# Fitting a nanobody to a helical face of archaeal NusA

This site on NusA, a probable transcription termination protein from Archaea, mixes nonpolar side chains with acidic and basic ones across a mostly helical surface. A binder has to cover the greasy parts without stranding charges or backbone polar groups away from water.

Target sequence: MARVRLSMEDMALIASFDRITGASAVDVVRDDDGERIIFVVRAKQLGKAIGRGGANVKAAADAFGRTIDVVEMAETAEEFVKSALAPARVEDVKIIVHRDGNRVASVTVKTEDRGIAIGRDGRNVARARMLARRHFDLSNVVIA

Starting nanobody (VHH): EVQLVESGGGLVQAGGSLRLSCVASGIDFSTAALAWYRQPPGNERDWVATIIKERLLYADSVKGRFTVSRDNAKNTLYLQMNSLEPEDTATYYCWDLRNIIWGQGTLVTVSS

Co-folded model of the target and the binder:
Amino acid sequence: MARVRLSMEDMALIASFDRITGASAVDVVRDDDGERIIFVVRAKQLGKAIGRGGANVKAAADAFGRTIDVVEMAETAEEFVKSALAPARVEDVKIIVHRDGNRVASVTVKTEDRGIAIGRDGRNVARARMLARRHFDLSNVVIA
Amino acid sequence: EVQLVESGGGLVQAGGSLRLSCVASGIDFSTAALAWYRQPPGNERDWVATIIKERLLYADSVKGRFTVSRDNAKNTLYLQMNSLEPEDTATYYCWDLRNIIWGQGTLVTVSS
């Protein structure tokens, strides 16, 4: 499992998120257009990060002046890909190892949730691909 | 252009007091979310305190000794440091959560 490197700014963002929400993030990624910050939180802390009625994540969004996405870390690539595609309901994740060593997640979602999994302009699946490469060295995430 | 400039650092005896200032420009100071960090010599940068609107948060190591305040008319964030200890020796940095930018820092040395 690859370790991500965090800049001083990344660590300050994580610390600020922790102070606002009470949840411990292990990674933070900023969108290229500056409109979104993605926090990857420790397992079992998604509920704390969001808070009752979304109060905690809303406080974080207000403080940062940005849209805040929260993704829960997992111990396996399969569980992490499922987490990264929430709220789409994932039925199955298979990791396919190609001859060149590339590892690809093949994801089956509930049929009615394909739009959610892909997201507007493909943004949700693109986020999942980036995070899966970053944390589990997956070359791709494909919605089957 | 967002700019943060810290000042007020210096040499002080243990038990003494010092007030740091952070002058901010290029931001809407009344809505800013700002923090103080410190970096002891040879160590990582540590969180000291945060101000978000009316909410003040402090690290356990400084509670009761350090106070954050701000003067919106002067676009200035303050850190009042009382009962200073040698372990408070560090370069102190102002940080803007929204713009993700640091000041250049001001050095505080607390002698025993």

Numbering is sequential along each chain and follows no antibody scheme. Target residues are marked as NusA's, and all others belong to the nanobody. Each step tests a mutation against the baseline, the best design so far. All structures and effects are computed, and none is confirmed by experiment.

## Step 1: R98E

The R98E variant will presumably bind more weakly than the baseline. In CDR3, R98 hydrogen-bonds to the backbone of NusA D62 and A63 and rests against NusA F64, while its own backbone bonds to NusA R66. Glutamate gives no reliable pose, perhaps because its side chain cannot donate hydrogen bonds to this helix end.

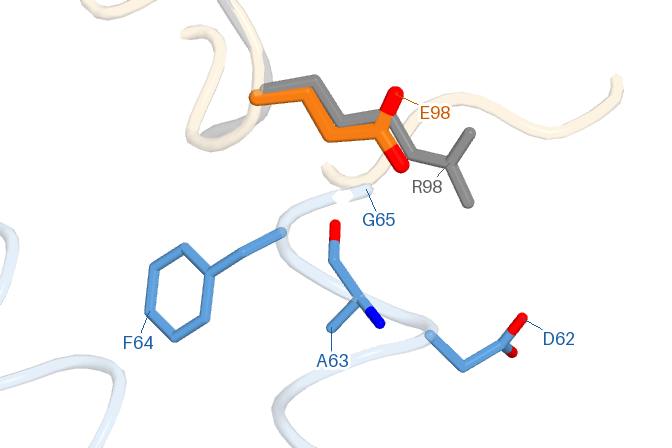
R98E laid onto the baseline pose near NusA D62, A63, F64 and G65, with the old side chain gray, the new one orange and target residues blue. In every panel, a dashed line is a polar contact in that particular model; a bond that most other predictions lack is treated as absent in the text.

## Step 2: R98Y

R98Y is predicted to be strongly affinity-reducing. No dependable placement emerges. A ring could in principle lie against NusA F64, but tyrosine probably cannot reproduce arginine's flexible reach and multiple donors.

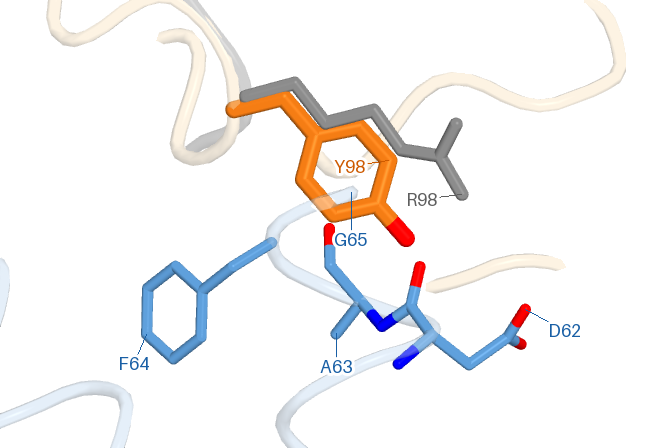
R98Y laid onto the baseline pose near NusA D62, A63, F64 and G65.

## Step 3: R55L

Relative to the baseline, R55L is expected to disfavor complex formation. R55, in CDR2, only grazes NusA R19 and I20, yet leucine leaves the pose uncertain. Such light contacts do not explain the loss.

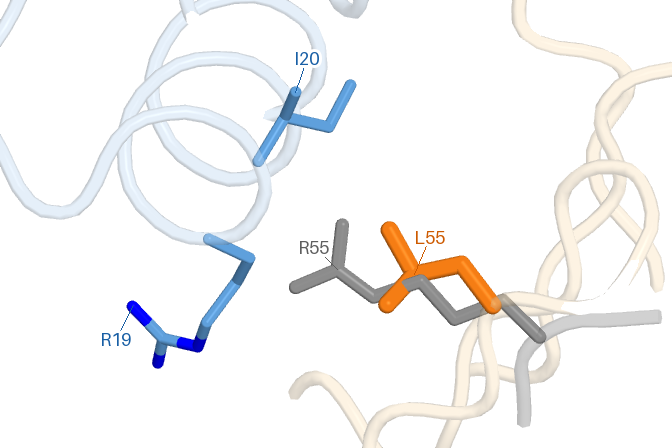
R55L beside NusA R19 and I20.

## Step 4: R55Y

The R55Y variant is predicted to bind more weakly than the baseline. Tyrosine, like leucine, yields no settled arrangement. Arginine's charge or its influence on CDR2 may matter more than its glancing contacts.

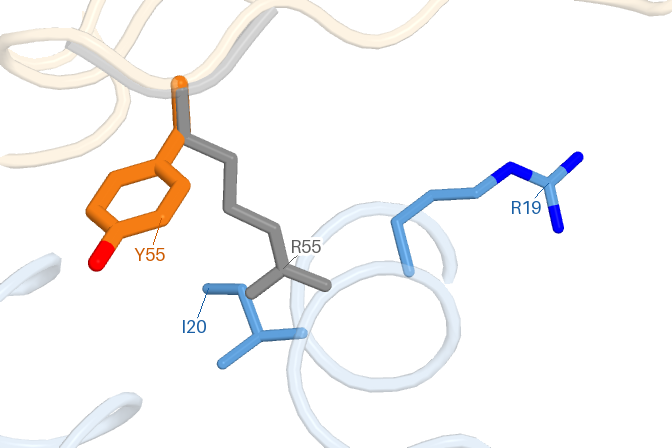
R55Y laid onto the baseline pose near NusA R19 and I20.

## Step 5: R98N

The computed classification for R98N is strongly affinity-reducing. The variant cannot be placed reliably. Asparagine can donate hydrogen bonds, but it is neutral and likely too short to reach the backbone of NusA D62 and A63.

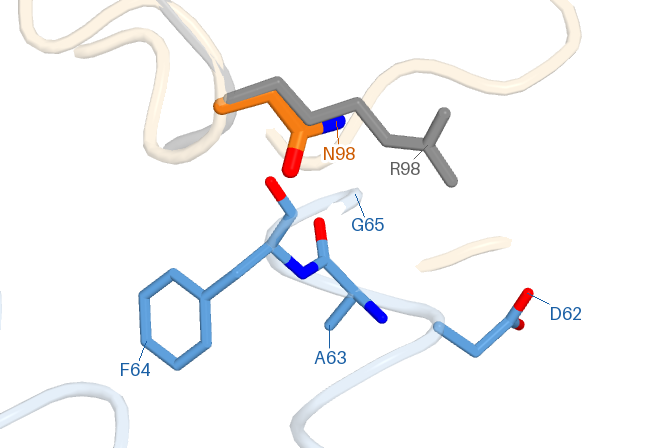
R98N laid onto the baseline pose near NusA D62, A63, F64 and G65.

## Step 6: K53L

In the prediction, K53L seems to disfavor complex formation. K53, in CDR2, forms a salt bridge with NusA D62. Leucine cannot pair with a carboxylate, which plausibly accounts for the decline, though its own contacts are unresolved.

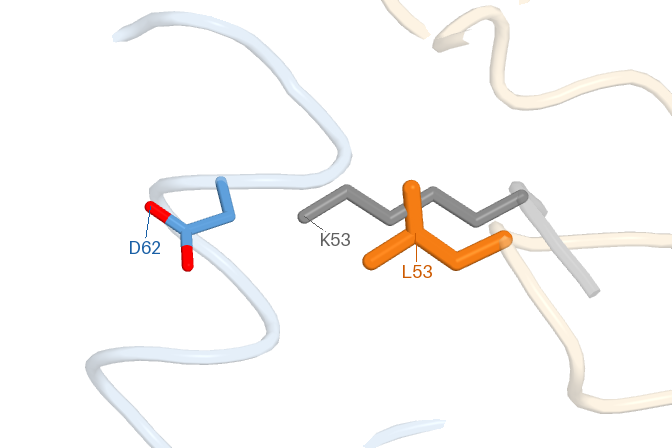
K53L beside NusA D62.

## Step 7: L97Y

The L97Y variant is expected to bind more weakly than the baseline. L97, in CDR3, sits against NusA S16 and F64. Tyrosine has no trustworthy pose, and its longer, rigid side chain may not fit that space.

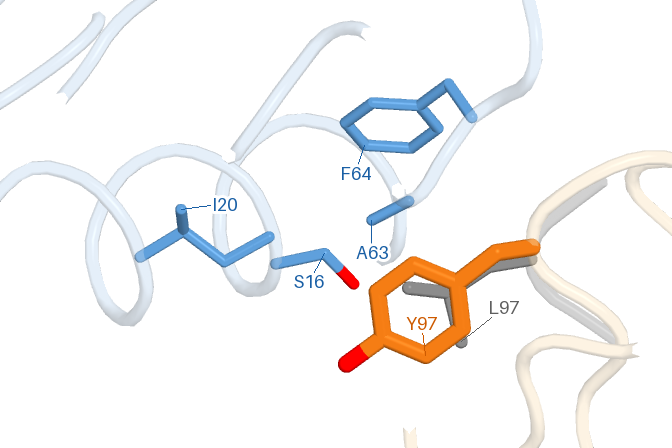
L97Y among NusA S16, I20, A63 and F64.

## Step 8: I100Q

I100Q is modelled as affinity-reducing. I100, also in CDR3, contacts NusA E9, L13 and R30, whereas glutamine's placement is unclear. A polar amide is probably a poorer match for leucine and the carbon stems of the charged residues.

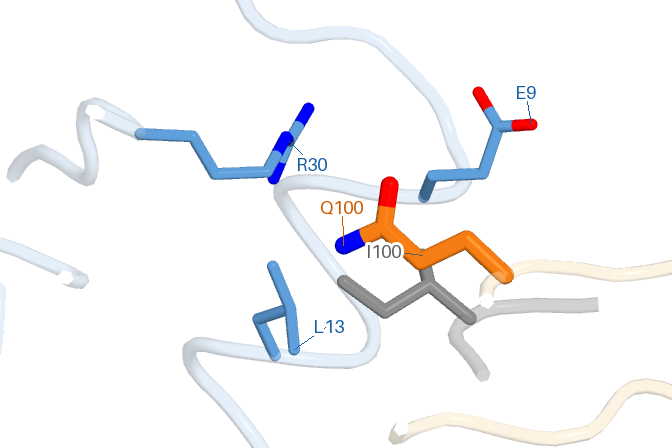
I100Q near NusA E9, L13 and R30.

## Step 9: I52D

Relative to the baseline, I52D is predicted to disfavor complex formation sharply. I52, in CDR2, covers nonpolar NusA I20 and A63. Aspartate gives no convincing pose, presumably because its charge would lose water there without gaining a partner, close to the acidic NusA D62.

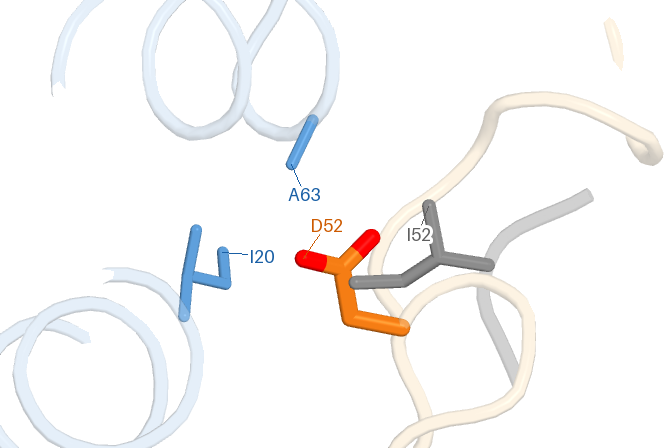
I52D beside NusA I20 and A63.

## Step 10: R98G

Weaker binding than the baseline is expected for R98G. Glycine removes the side chain that bonds to the NusA backbone, and the pose becomes doubtful. The contacts do not show why this costs less than tyrosine or asparagine. The starting design is still the baseline.

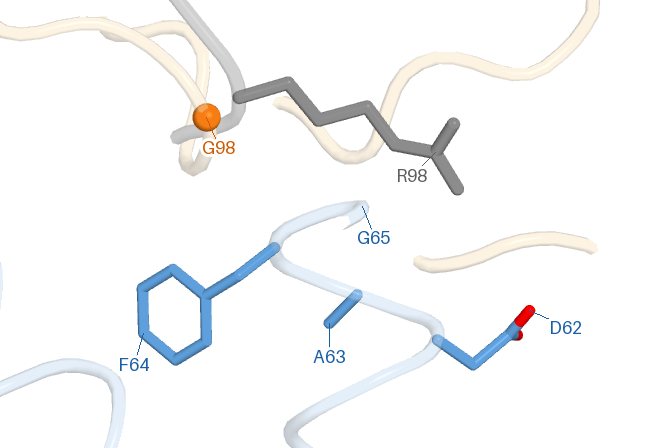
R98G near NusA D62, A63, F64 and G65.

## Step 11: I52W

I52W is predicted to be affinity-enhancing and joins the baseline. Where isoleucine touches NusA I20 and A63, tryptophan lies across NusA A59, D62 and A63. The small alanines likely leave room for a broad ring to cover more of the helix. Elsewhere, A33 gains contact with NusA A63, and W102 loses NusA M8.

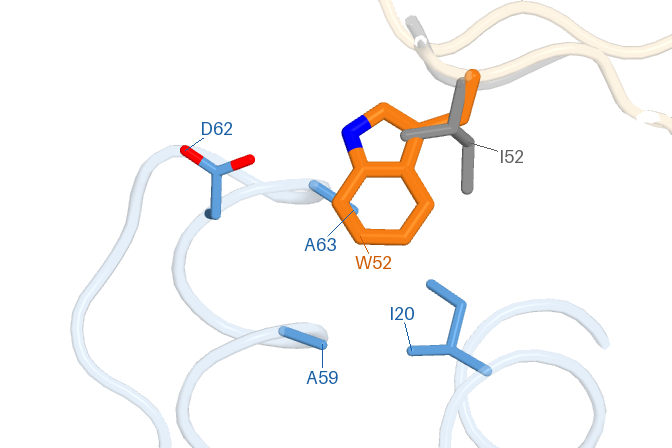
I52W among NusA I20, A59, D62 and A63.

## Step 12: L57F

Relative to the I52W baseline, L57F is expected to favor complex formation, and it is kept. Both side chains at this CDR2 position contact NusA R19, but a ring may add stacking or cation–π attraction with arginine. L97 also picks up NusA A63, and W102 regains NusA M8. Meanwhile A33 leaves NusA A63, and Y37 loses its hydrogen bond to the backbone of NusA A12.

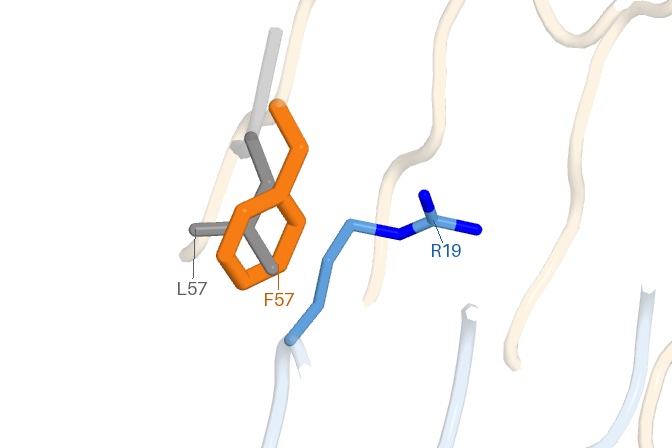
L57F beside NusA R19.

## Step 13: R55I

The R55I variant is predicted to bind far more weakly than the I52W/L57F baseline. R55 still just brushes NusA R19 and I20, and isoleucine leaves the complex poorly defined. Leucine, tyrosine and isoleucine all remove a charge and add nonpolar surface, which may be unwelcome at this edge of the interface.

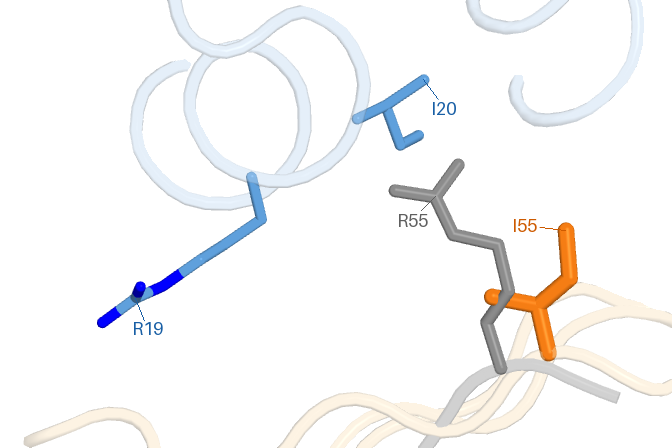
R55I beside NusA R19 and I20.

## Step 14: A32S

The computed classification for A32S is affinity-reducing. Neither residue at this CDR1 position touches the target consistently. However, R98 loses its packing against NusA F64 and G65, and W102 loses NusA M8, suggesting that the added hydroxyl acts indirectly, perhaps by shifting the loops.

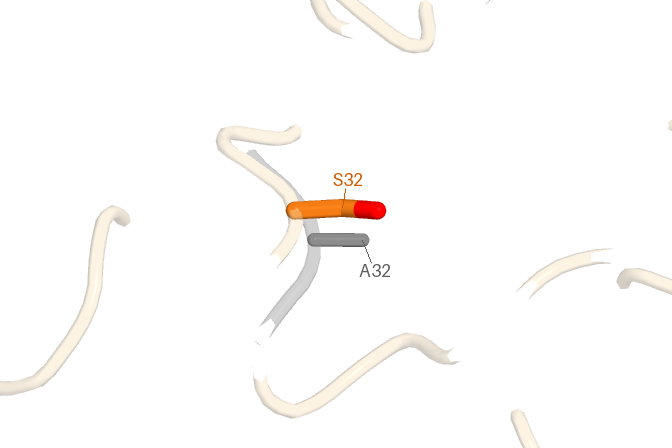
A32S, with no target residue close enough to be drawn.

## Step 15: R98V

Relative to the baseline, R98V is predicted to disfavor complex formation heavily. R98 now makes both a salt bridge and a backbone-directed hydrogen bond with NusA D62, lies against NusA F64 and G65, and keeps its backbone bond to NusA R66. Valine finds no clear pose, probably because its short, nonpolar side chain can replace neither bond to NusA D62.

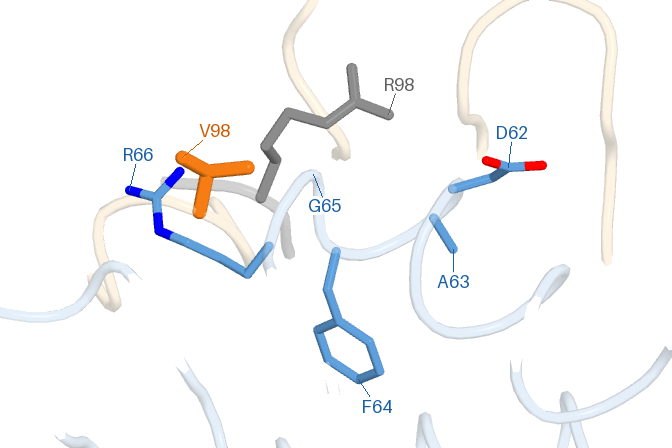
R98V near NusA D62, A63, F64, G65 and R66.

## Step 16: L97Y

On the I52W/L57F baseline, L97Y is expected to bind far more weakly. L97 now nestles against NusA S16, A63 and F64, and tyrosine again cannot be positioned with confidence. A snugger fit around leucine could explain why the penalty exceeds that in step 7.

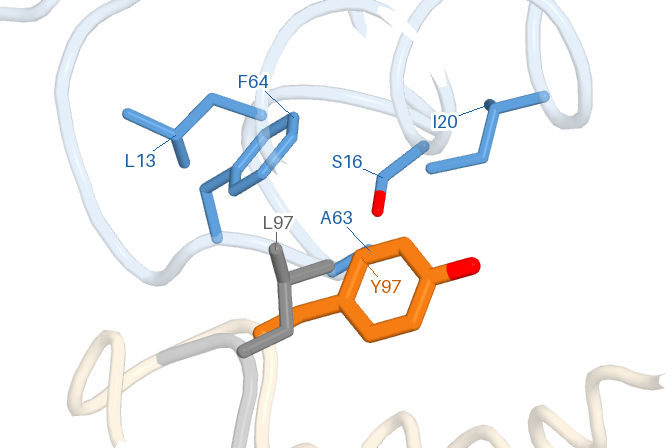
L97Y among NusA L13, S16, I20, A63 and F64.

## Step 17: I100V

I100V is modelled as affinity-enhancing and is kept. In this baseline I100 touches NusA E9 and L13, while valine retains only NusA E9, so the contacts do not explain the gain. Together with I100Q, the result suggests a preference for a compact nonpolar side chain.

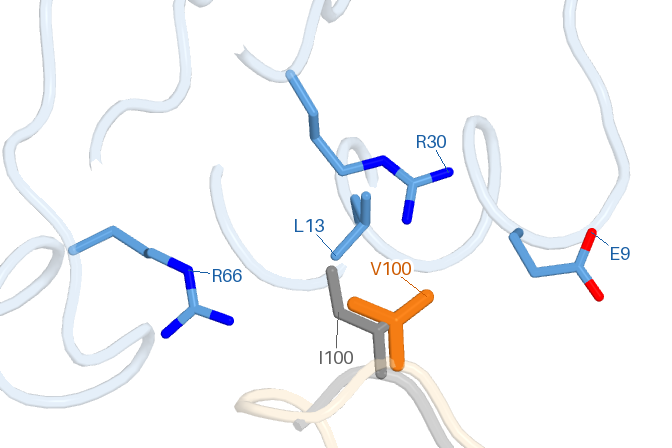
I100V near NusA E9, L13, R30 and R66.

## I52W/L57F/I100V

The best design overall is I52W/L57F/I100V. It is predicted to bind far better than the starting nanobody, and its interface is modelled with confidence.

Final sequence: EVQLVESGGGLVQAGGSLRLSCVASGIDFSTAALAWYRQPPGNERDWVATIWKERLFYADSVKGRFTVSRDNAKNTLYLQMNSLEPEDTATYYCWDLRNVIWGQGTLVTVSS

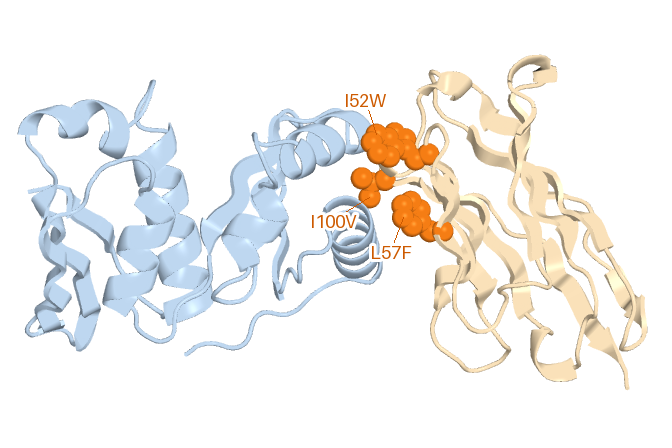
The whole final complex, with NusA pale blue, the nanobody pale orange and the I52W/L57F/I100V side chains as orange spheres.

## What NusA wants from a binder

The predictions favor aromatic side chains at two CDR2 positions. W52 spans NusA I20, A59, D62 and A63 in the final complex, and F57 meets NusA R19. In CDR3 they favor modest aliphatic residues, with L97 against NusA S16, A63 and F64, and V100 against NusA E9.

They also favor keeping the basic residues. K53 pairs with NusA D62, R98 hydrogen-bonds to NusA D62 and R66 where the helix ends, and R55 outperforms every replacement tried despite minimal contact. Framework residues Y37, R45, W47 and W102, with W95 of CDR3, cover NusA M8, E9, A12 and R19, although no mutation tests them.

The changes to avoid, by these predictions, are replacing R98, removing the charge at 53 or 55, and introducing aspartate at 52, tyrosine at 97, glutamine at 100 or serine at 32.